The binder covers a largely nonpolar patch on the nitrogen fixation protein NifZ from Rhodospirillales, formed by several strands and the loops beside them. It is an 87-residue helical minibinder that meets this surface mainly through its fourth helix.

Target sequence: MRRETVNELAGPPVFRPGQKVVARYRVKNDGTFPGRDIGDVLVLKGDLGYVRDVGTFLQQFYVYAVEWVDRGVVVGMRGKELLRPEETAAAPGGRP

Starting binder sequence: SYEEEAKRMIKKVKEIASVAPKKVAKILKKIVKYLEKILKGIKEGKIDELIKVAEEMEKEFKKKDLGMGLIFILTIVNNFLLKVISQ

A model of the two together, with the target as the first chain:
Amino acid sequence: MRRETVNELAGPPVFRPGQKVVARYRVKNDGTFPGRDIGDVLVLKGDLGYVRDVGTFLQQFYVYAVEWVDRGVVVGMRGKELLRPEETAAAPGGRP
Amino acid sequence: SYEEEAKRMIKKVKEIASVAPKKVAKILKKIVKYLEKILKGIKEGKIDELIKVAEEMEKEFKKKDLGMGLIFILTIVNNFLLKVISQ
């Protein structure tokens, strides 16, 4: 019964400290970012950031501390919320 | 030192709690209580007590519907705690 299910933590983190990443989605303040109202936009889709640190949420999944360059904020992100910069160039121009 | 780092985390989380909405502040105050237990375990050098804190935090928070901001704060605290345990 104590056997844990296979999850994101079965392998290494997809992104590493120092790596450049791009925001896949907008992120809004949920009340934990001081100096801004709840619902204020902290990160826009397409923003460029880099990973400052990687941790785990209570042994459940990886969380990336990403510094968003043009915003001047550090926001915790899931891997599914991030892209490599080269993926953005490929994804938007998917037309033949 | 780990003791100084724990004290800095407590101060920072308290500051966020002082300006956060009531529901978020309630969770942040619980996180402060866990950080105080971590600080005590560091001061006493009791790794078994630190491991118990890690287990208690997981049990309390893993099933809660938390926003990513609280998830991030808990991640920072958990990452620190695991680092202290592994010293």
């Amino acid at each position: 019964m104590r056997r844990e299910t296979v999850n994101e933590l079965a392998g290494p983190p997809v992104f590493r400290p120092g790596q450049k990443v791009v925001a896949r989605y907008r992120v809004k303040n949920d009340g934990t970012f001081p100096g801004r109202d709840i619902g204020d936009v902290l990160v826009l889709k397409g923003d460029l950031g880099y990973v400052r640190d990687v941790g785990t949420f209570l042994q459940q999944f990886y969380v990336y501390a990403v510094e968003w360059v043009d915003r001047g904020v550090v926001v915790g992100m899931r891997g599914k919320e991030l892209l490599r910069p080269e993926e953005t160039a490929a994804a938007p121009g998917g037309r033949p | 030192s780990y003791e100084e780092e724990a004290k800095r985390m407590i101060k920072k989380v308290k500051e966020i709690a002082s300006v956060a909405p009531k529901k978020v502040a309630k969770i942040l105050k619980k996180i402060v209580k866990y950080l105080e237990k971590i600080l005590k375990g560091i001061k006493e050098g009791k790794i078994d007590e630190l491991i118990k804190v890690a287990e208690e935090m997981e049990k309390e928070f893993k099933k809660k519907d938390l926003g990513m901001g609280l998830i991030f704060i808990l991640t920072i605290v958990n990452n620190f705690l695991l680092k202290v345990i592994s010293q």

All structures and binding outcomes here come from computation, not experiment. Each round edits the reference, meaning the best binder so far, and is compared with it. Edits are carried forward only where stated.

## Round 1

In Gly67Arg+Ile71Leu+Phe72Met, the original glycine grazes target Asp30, the isoleucine rests on target Phe57 and Phe61, and the phenylalanine covers target Ala65, Val75 and Gly76. The variant comes out far behind in the prediction. It cannot be placed reliably on the target, and no single edit can be blamed.

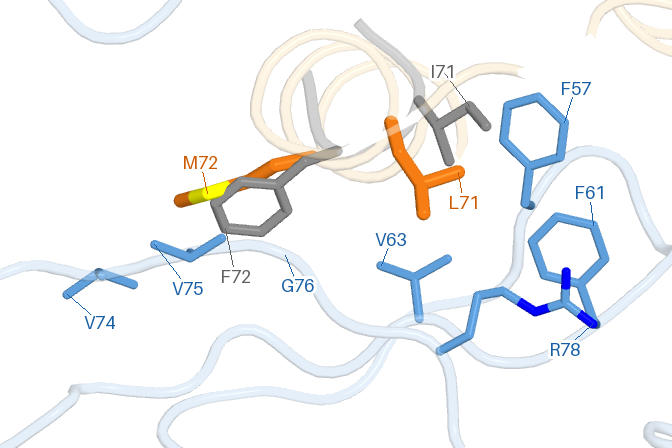
Phe72Met and Ile71Leu near target Phe57, Phe61 and Val75, with old side chains gray, new ones orange and target residues blue. Only one of the repeated predictions is pictured each time, with dashes for its possible hydrogen bonds; some don't hold up in repeat predictions, and the text doesn't count them.

## Round 2

Glu58Trp replaces a helix 3 glutamate lying against target Gln59. Predicted binding is essentially unchanged. The tryptophan also reaches target Leu58, and binder Val19 meets target Pro34, but these additions apparently contribute little.

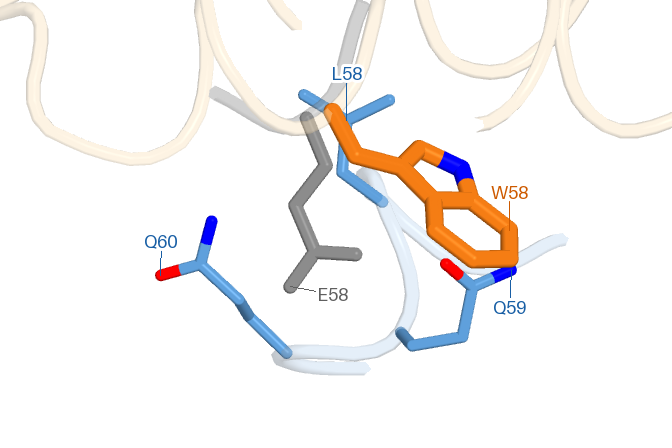
Glu58Trp beside target Leu58, Gln59 and Gln60.

## Round 3

Phe72Lys puts a charge in place of the helix 4 ring covering target Ala65, Val75 and Gly76. It is predicted to destabilize the complex greatly. The lysine touches target Gly76, hydrogen-bonds to its backbone and forms a salt bridge with target Glu81. These polar interactions probably cannot repay the lost nonpolar packing.

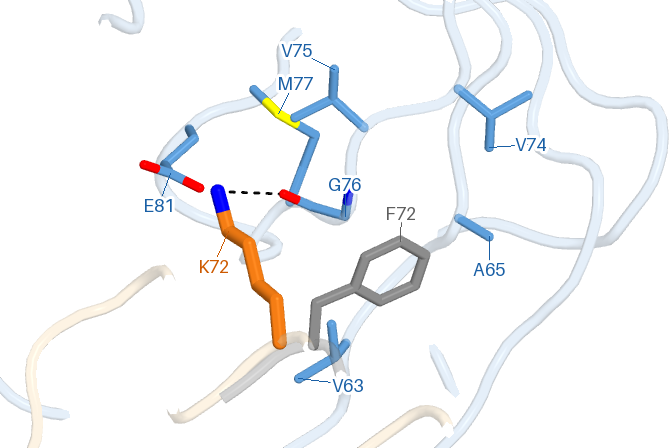
Phe72Lys among target Ala65, Val75, Gly76 and Glu81.

## Round 4

Leu66Ile+Met68Phe+Ile73Ala alters a loop leucine on target Phe57 and two helix 4 residues, a methionine on target Met77 and Arg78 and an isoleucine on target Thr32. The result is a poorer predicted binder. Binder Ile66 keeps its partner, Ala73 has no lasting contact, and Phe68 shifts to target Val27 through Asp30, Leu42 and Val75. Either the shift or the lost packing could be responsible.

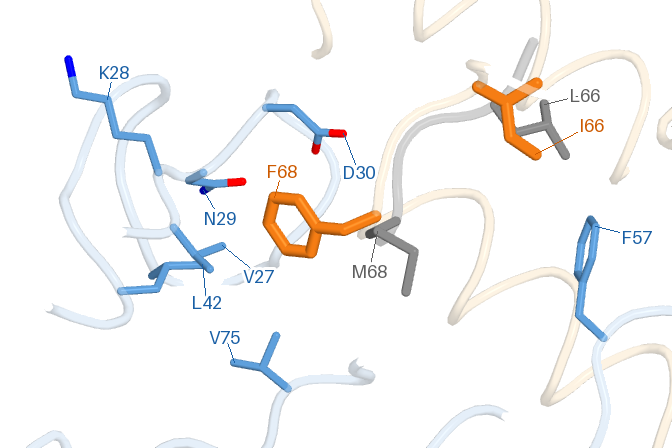
Met68Phe and Leu66Ile with target Val27 through Asp30 and Phe57.

## Round 5

Leu70Ile reshapes a helix 4 side chain resting on target Thr32. The prediction puts it about level with the reference. Isoleucine keeps the contact, suggesting that either nonpolar shape serves.

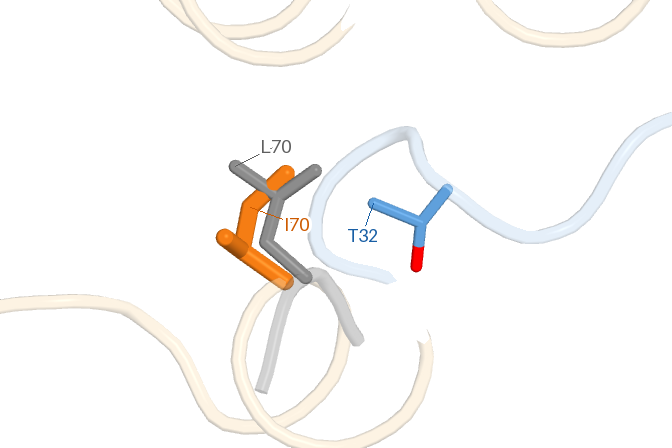
Leu70Ile beside target Thr32.

## Round 6

Leu66Ile+Gly69Tyr+Thr75Phe changes the leucine on target Phe57 and two helix 4 residues. The glycine's backbone hydrogen-bonds to target Asp30, while the threonine fits against target Gly55, Thr56 and Val63. This variant is a far poorer predicted binder, with no dependable bound arrangement. The new rings may crowd the helix off the surface, though their effects are not separated.

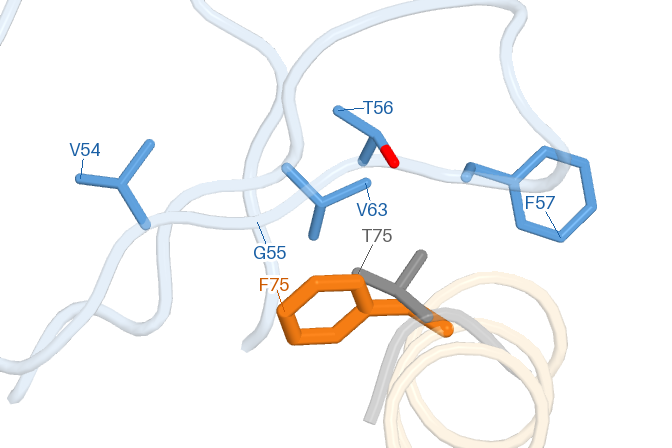
Thr75Phe near target Gly55, Thr56 and Val63.

## Round 7

Val19Leu+Gly69Leu+Thr75Leu places leucine at the same glycine and threonine, and at a helix 1 valine without lasting target contact. The design falls far behind in the prediction. Its placement is uncertain, but crowding along helix 4 is again plausible.

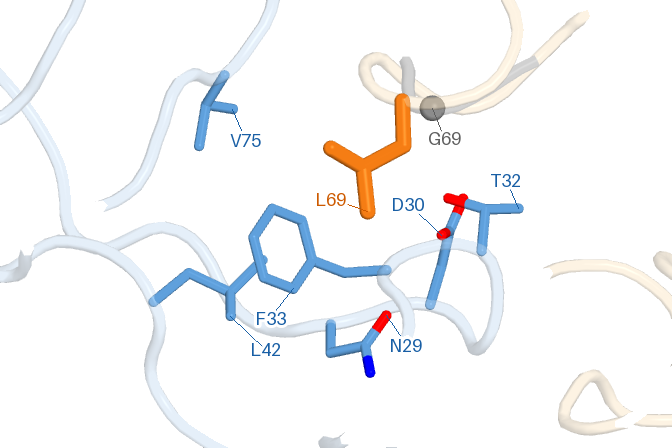
Gly69Leu near target Asp30, Thr32 and Phe33.

## Round 8

Ile16Tyr+Met57Trp+Thr75Leu enlarges a helix 1 residue on target Thr32, a helix 3 residue on target Leu58, and the threonine on target Gly55, Thr56 and Val63. Together the edits are predicted to destabilize the complex severely, and no trustworthy pose emerges. Replacement of binder Thr75 is shared with the previous two rounds, making it a suspect without isolating it.

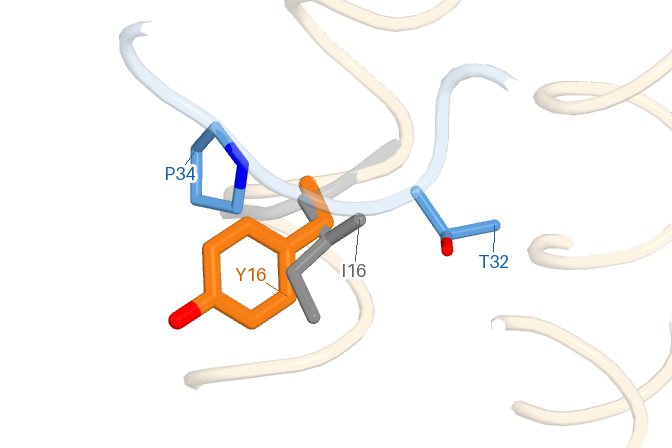
Ile16Tyr near target Thr32 and Pro34, with the variant overlaid on the reference pose.

## Round 9

Leu66Met exchanges the loop leucine lying on target Phe57. Predicted binding hardly moves. Methionine touches the same ring and presumably supplies similar nonpolar surface.

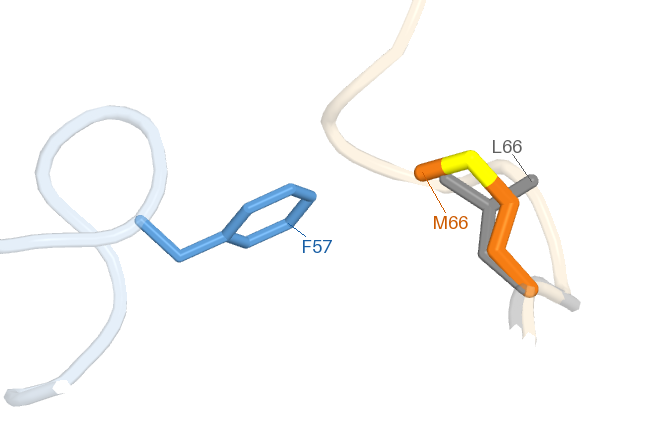
Leu66Met beside target Phe57.

## Round 10

Val19Thr swaps a methyl group for a hydroxyl at a helix 1 position with no persistent target contact. It comes out ahead in the prediction and becomes the reference. Threonine has no persistent contact either, so direct interactions at this position do not explain the gain.

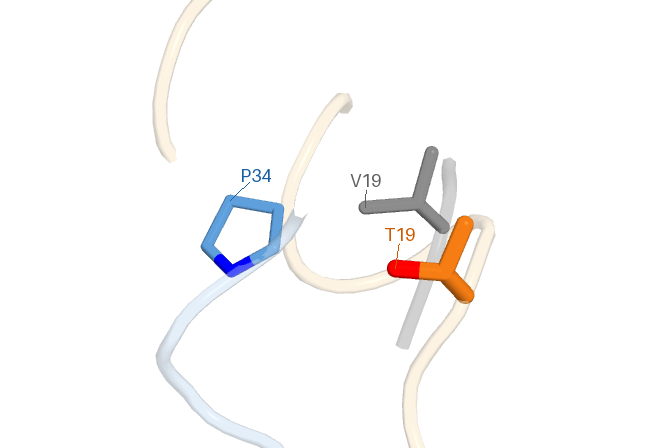
Val19Thr near target Pro34.

## Round 11

Phe72Leu removes the ring that, in the new reference, spans target Ala65, Val74, Val75 and Gly76. The variant is a poorer predicted binder. Leucine reaches only target Gly76, although the backbone of binder Leu70 gains a hydrogen bond to target Asp30. Taken with the larger loss for lysine, this suggests that the site needs both nonpolar character and a ring's breadth.

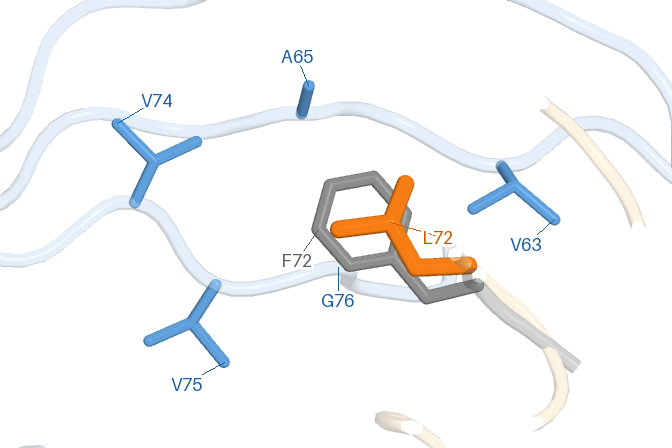
Phe72Leu among target Ala65, Val74, Val75 and Gly76.

## Round 12

Thr75Ile alone alters the helix 4 residue seated on target Gly55, Thr56 and Val63. The prediction places it far behind. Isoleucine touches target Thr56, Phe57 and Val63, while binder Leu66, Gly69 and Phe72 lose their respective interactions with target Phe57, Asp30 and Val75. The extra bulk probably displaces the helix, consistent with the earlier leucine and phenylalanine variants, though losing the hydroxyl may also matter.

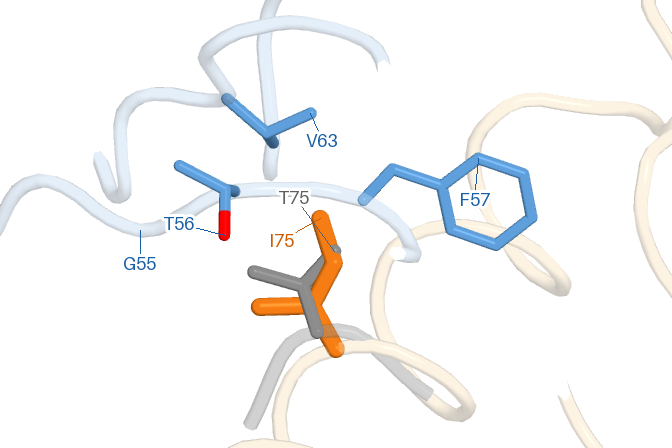
Thr75Ile with target Gly55, Thr56, Phe57 and Val63.

## Round 13

Ala20Gly trims a loop residue that just brushes target Gly31. The two designs are roughly tied in the prediction. Glycine brushes the same residue, so the methyl group seems dispensable.

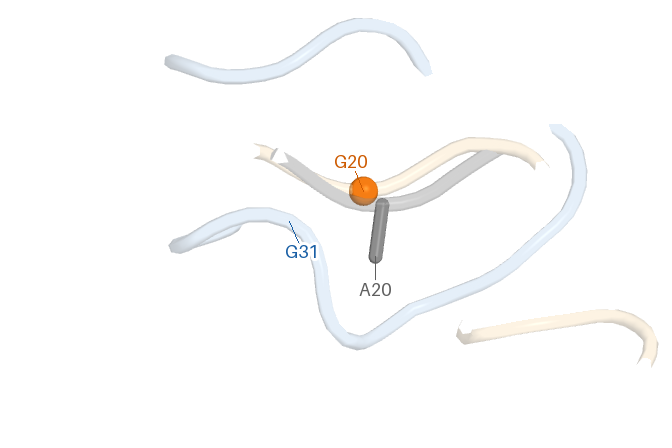
Ala20Gly near target Gly31.

## Round 14

Thr19Ala+Pro21Ala+Glu58Lys replaces the helix 1 threonine, which lacks a steady partner, a loop proline on target Gly31 and Ile38, and a glutamate now skimming target Leu58 and Gln59. The combination is predicted to destabilize the complex. Neither alanine holds a contact, the lysine remains marginal, and binder Lys62 loses a backbone hydrogen bond to target Gln60. Losing the proline's packing and rigidity may contribute, as may removing the threonine adopted earlier.

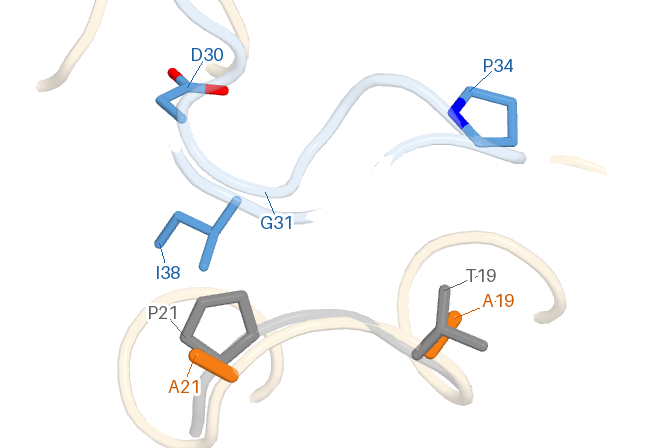
Pro21Ala and Thr19Ala near target Gly31, Pro34 and Ile38.

## Round 15

Ile16Gly deletes the helix 1 side chain lying across target Thr32 and Pro34. It comes out behind in the prediction. Glycine maintains neither contact, which likely explains the loss, and its flexibility may also weaken the helix.

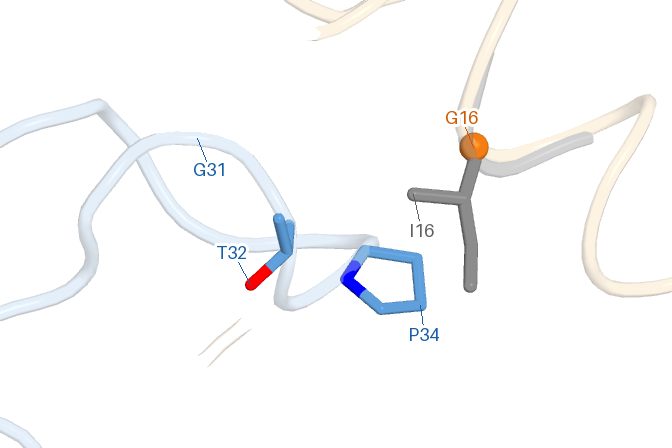
Ile16Gly beside target Thr32 and Pro34.

## Round 16

Glu36Lys reverses a charge on helix 2, away from the interface. Predicted binding stays about the same. The lysine also lies clear of the target, and a new contact between binder Asn79 and target Gly55 brings no evident benefit.

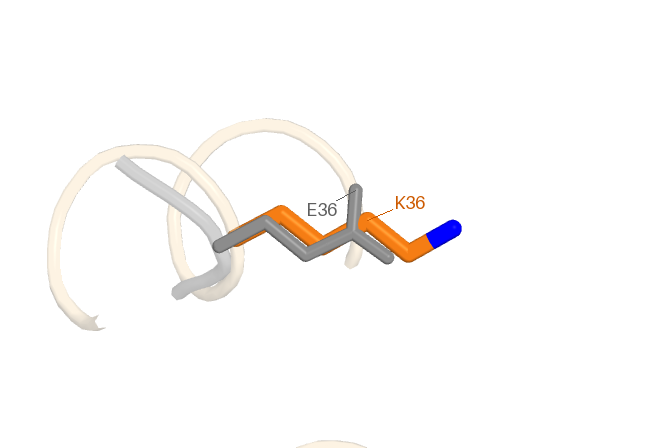
Glu36Lys, with no target residue near enough to draw.

## Round 17

Gly67Pro stiffens the loop before helix 4, where glycine grazes target Asp30. The edit is approximately neutral in the prediction. Proline sits more fully on that aspartate and binder Met68 reaches target Val63, apparently too little to matter alone.

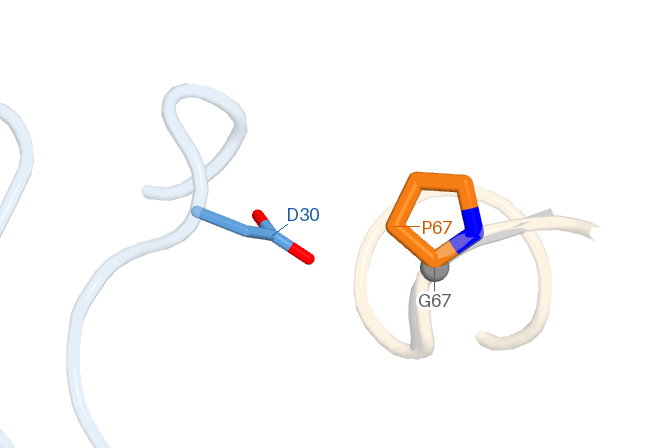
Gly67Pro beside target Asp30.

## Round 18

Gly67Pro+Leu74Ile+Asn78Asp combines the same loop edit near target Asp30 with changes to two helix 4 residues, which rest on target Phe57 and Leu58 respectively. The set is predicted to stabilize the complex and is carried forward. The proline lies on target Asp30, the isoleucine spans target Phe57 and Leu58, and the aspartate stays on target Leu58. Binder Met68 adds target Val63 and Gly76, and binder Asn79 hydrogen-bonds to the backbone of target Thr56. Since proline alone is neutral, the gain probably involves one or both helix edits, perhaps through closer seating of the helix.

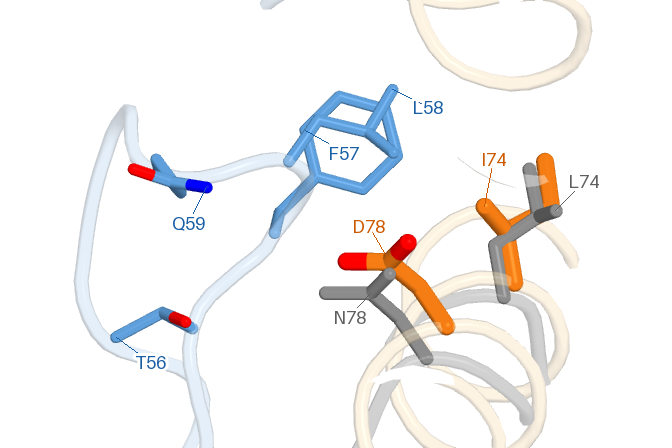
Leu74Ile and Asn78Asp with target Thr56, Phe57 and Leu58.

## The final design

The best design comes from round 18 and carries Val19Thr+Gly67Pro+Leu74Ile+Asn78Asp. It is a far better predicted binder than the starting design.

Final binder sequence: SYEEEAKRMIKKVKEIASTAPKKVAKILKKIVKYLEKILKGIKEGKIDELIKVAEEMEKEFKKKDLPMGLIFIITIVDNFLLKVISQ

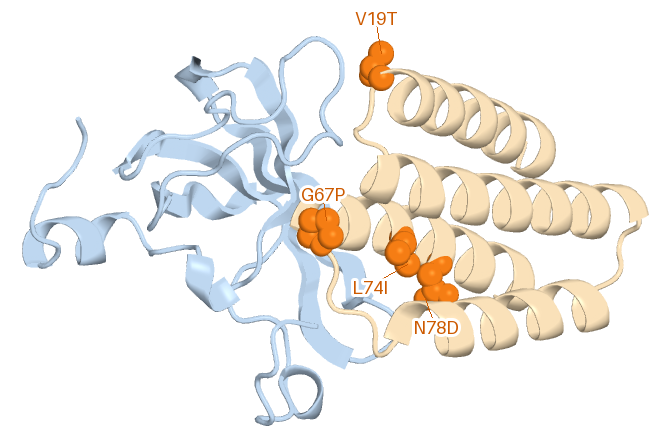
The final complex, with the target pale blue, the binder pale orange and side chains that differ from the start as orange spheres.

The predictions favor a closely fitted helix 4, with a broad aromatic side chain at binder position 72 over target Ala65, Val75 and Gly76, and a compact threonine at position 75 against target Gly55, Thr56 and Val63. Binder Met68, Gly69, Ile71 and Ile73 also line the interface and seem worth keeping, though they are edited only in combinations.

Binder Ile16, probably helped by Pro21, supplies nonpolar cover for the target loop from Gly31 to Ile38. Binder Thr19 is favored for unclear reasons, and Pro67, Ile74 and Asp78 are favored as a set, while positions 66 and 70 tolerate similar nonpolar side chains. The predictions disfavor a charged or smaller residue at binder position 72, removal of the side chain at 16, and added bulk at 75 and possibly 69.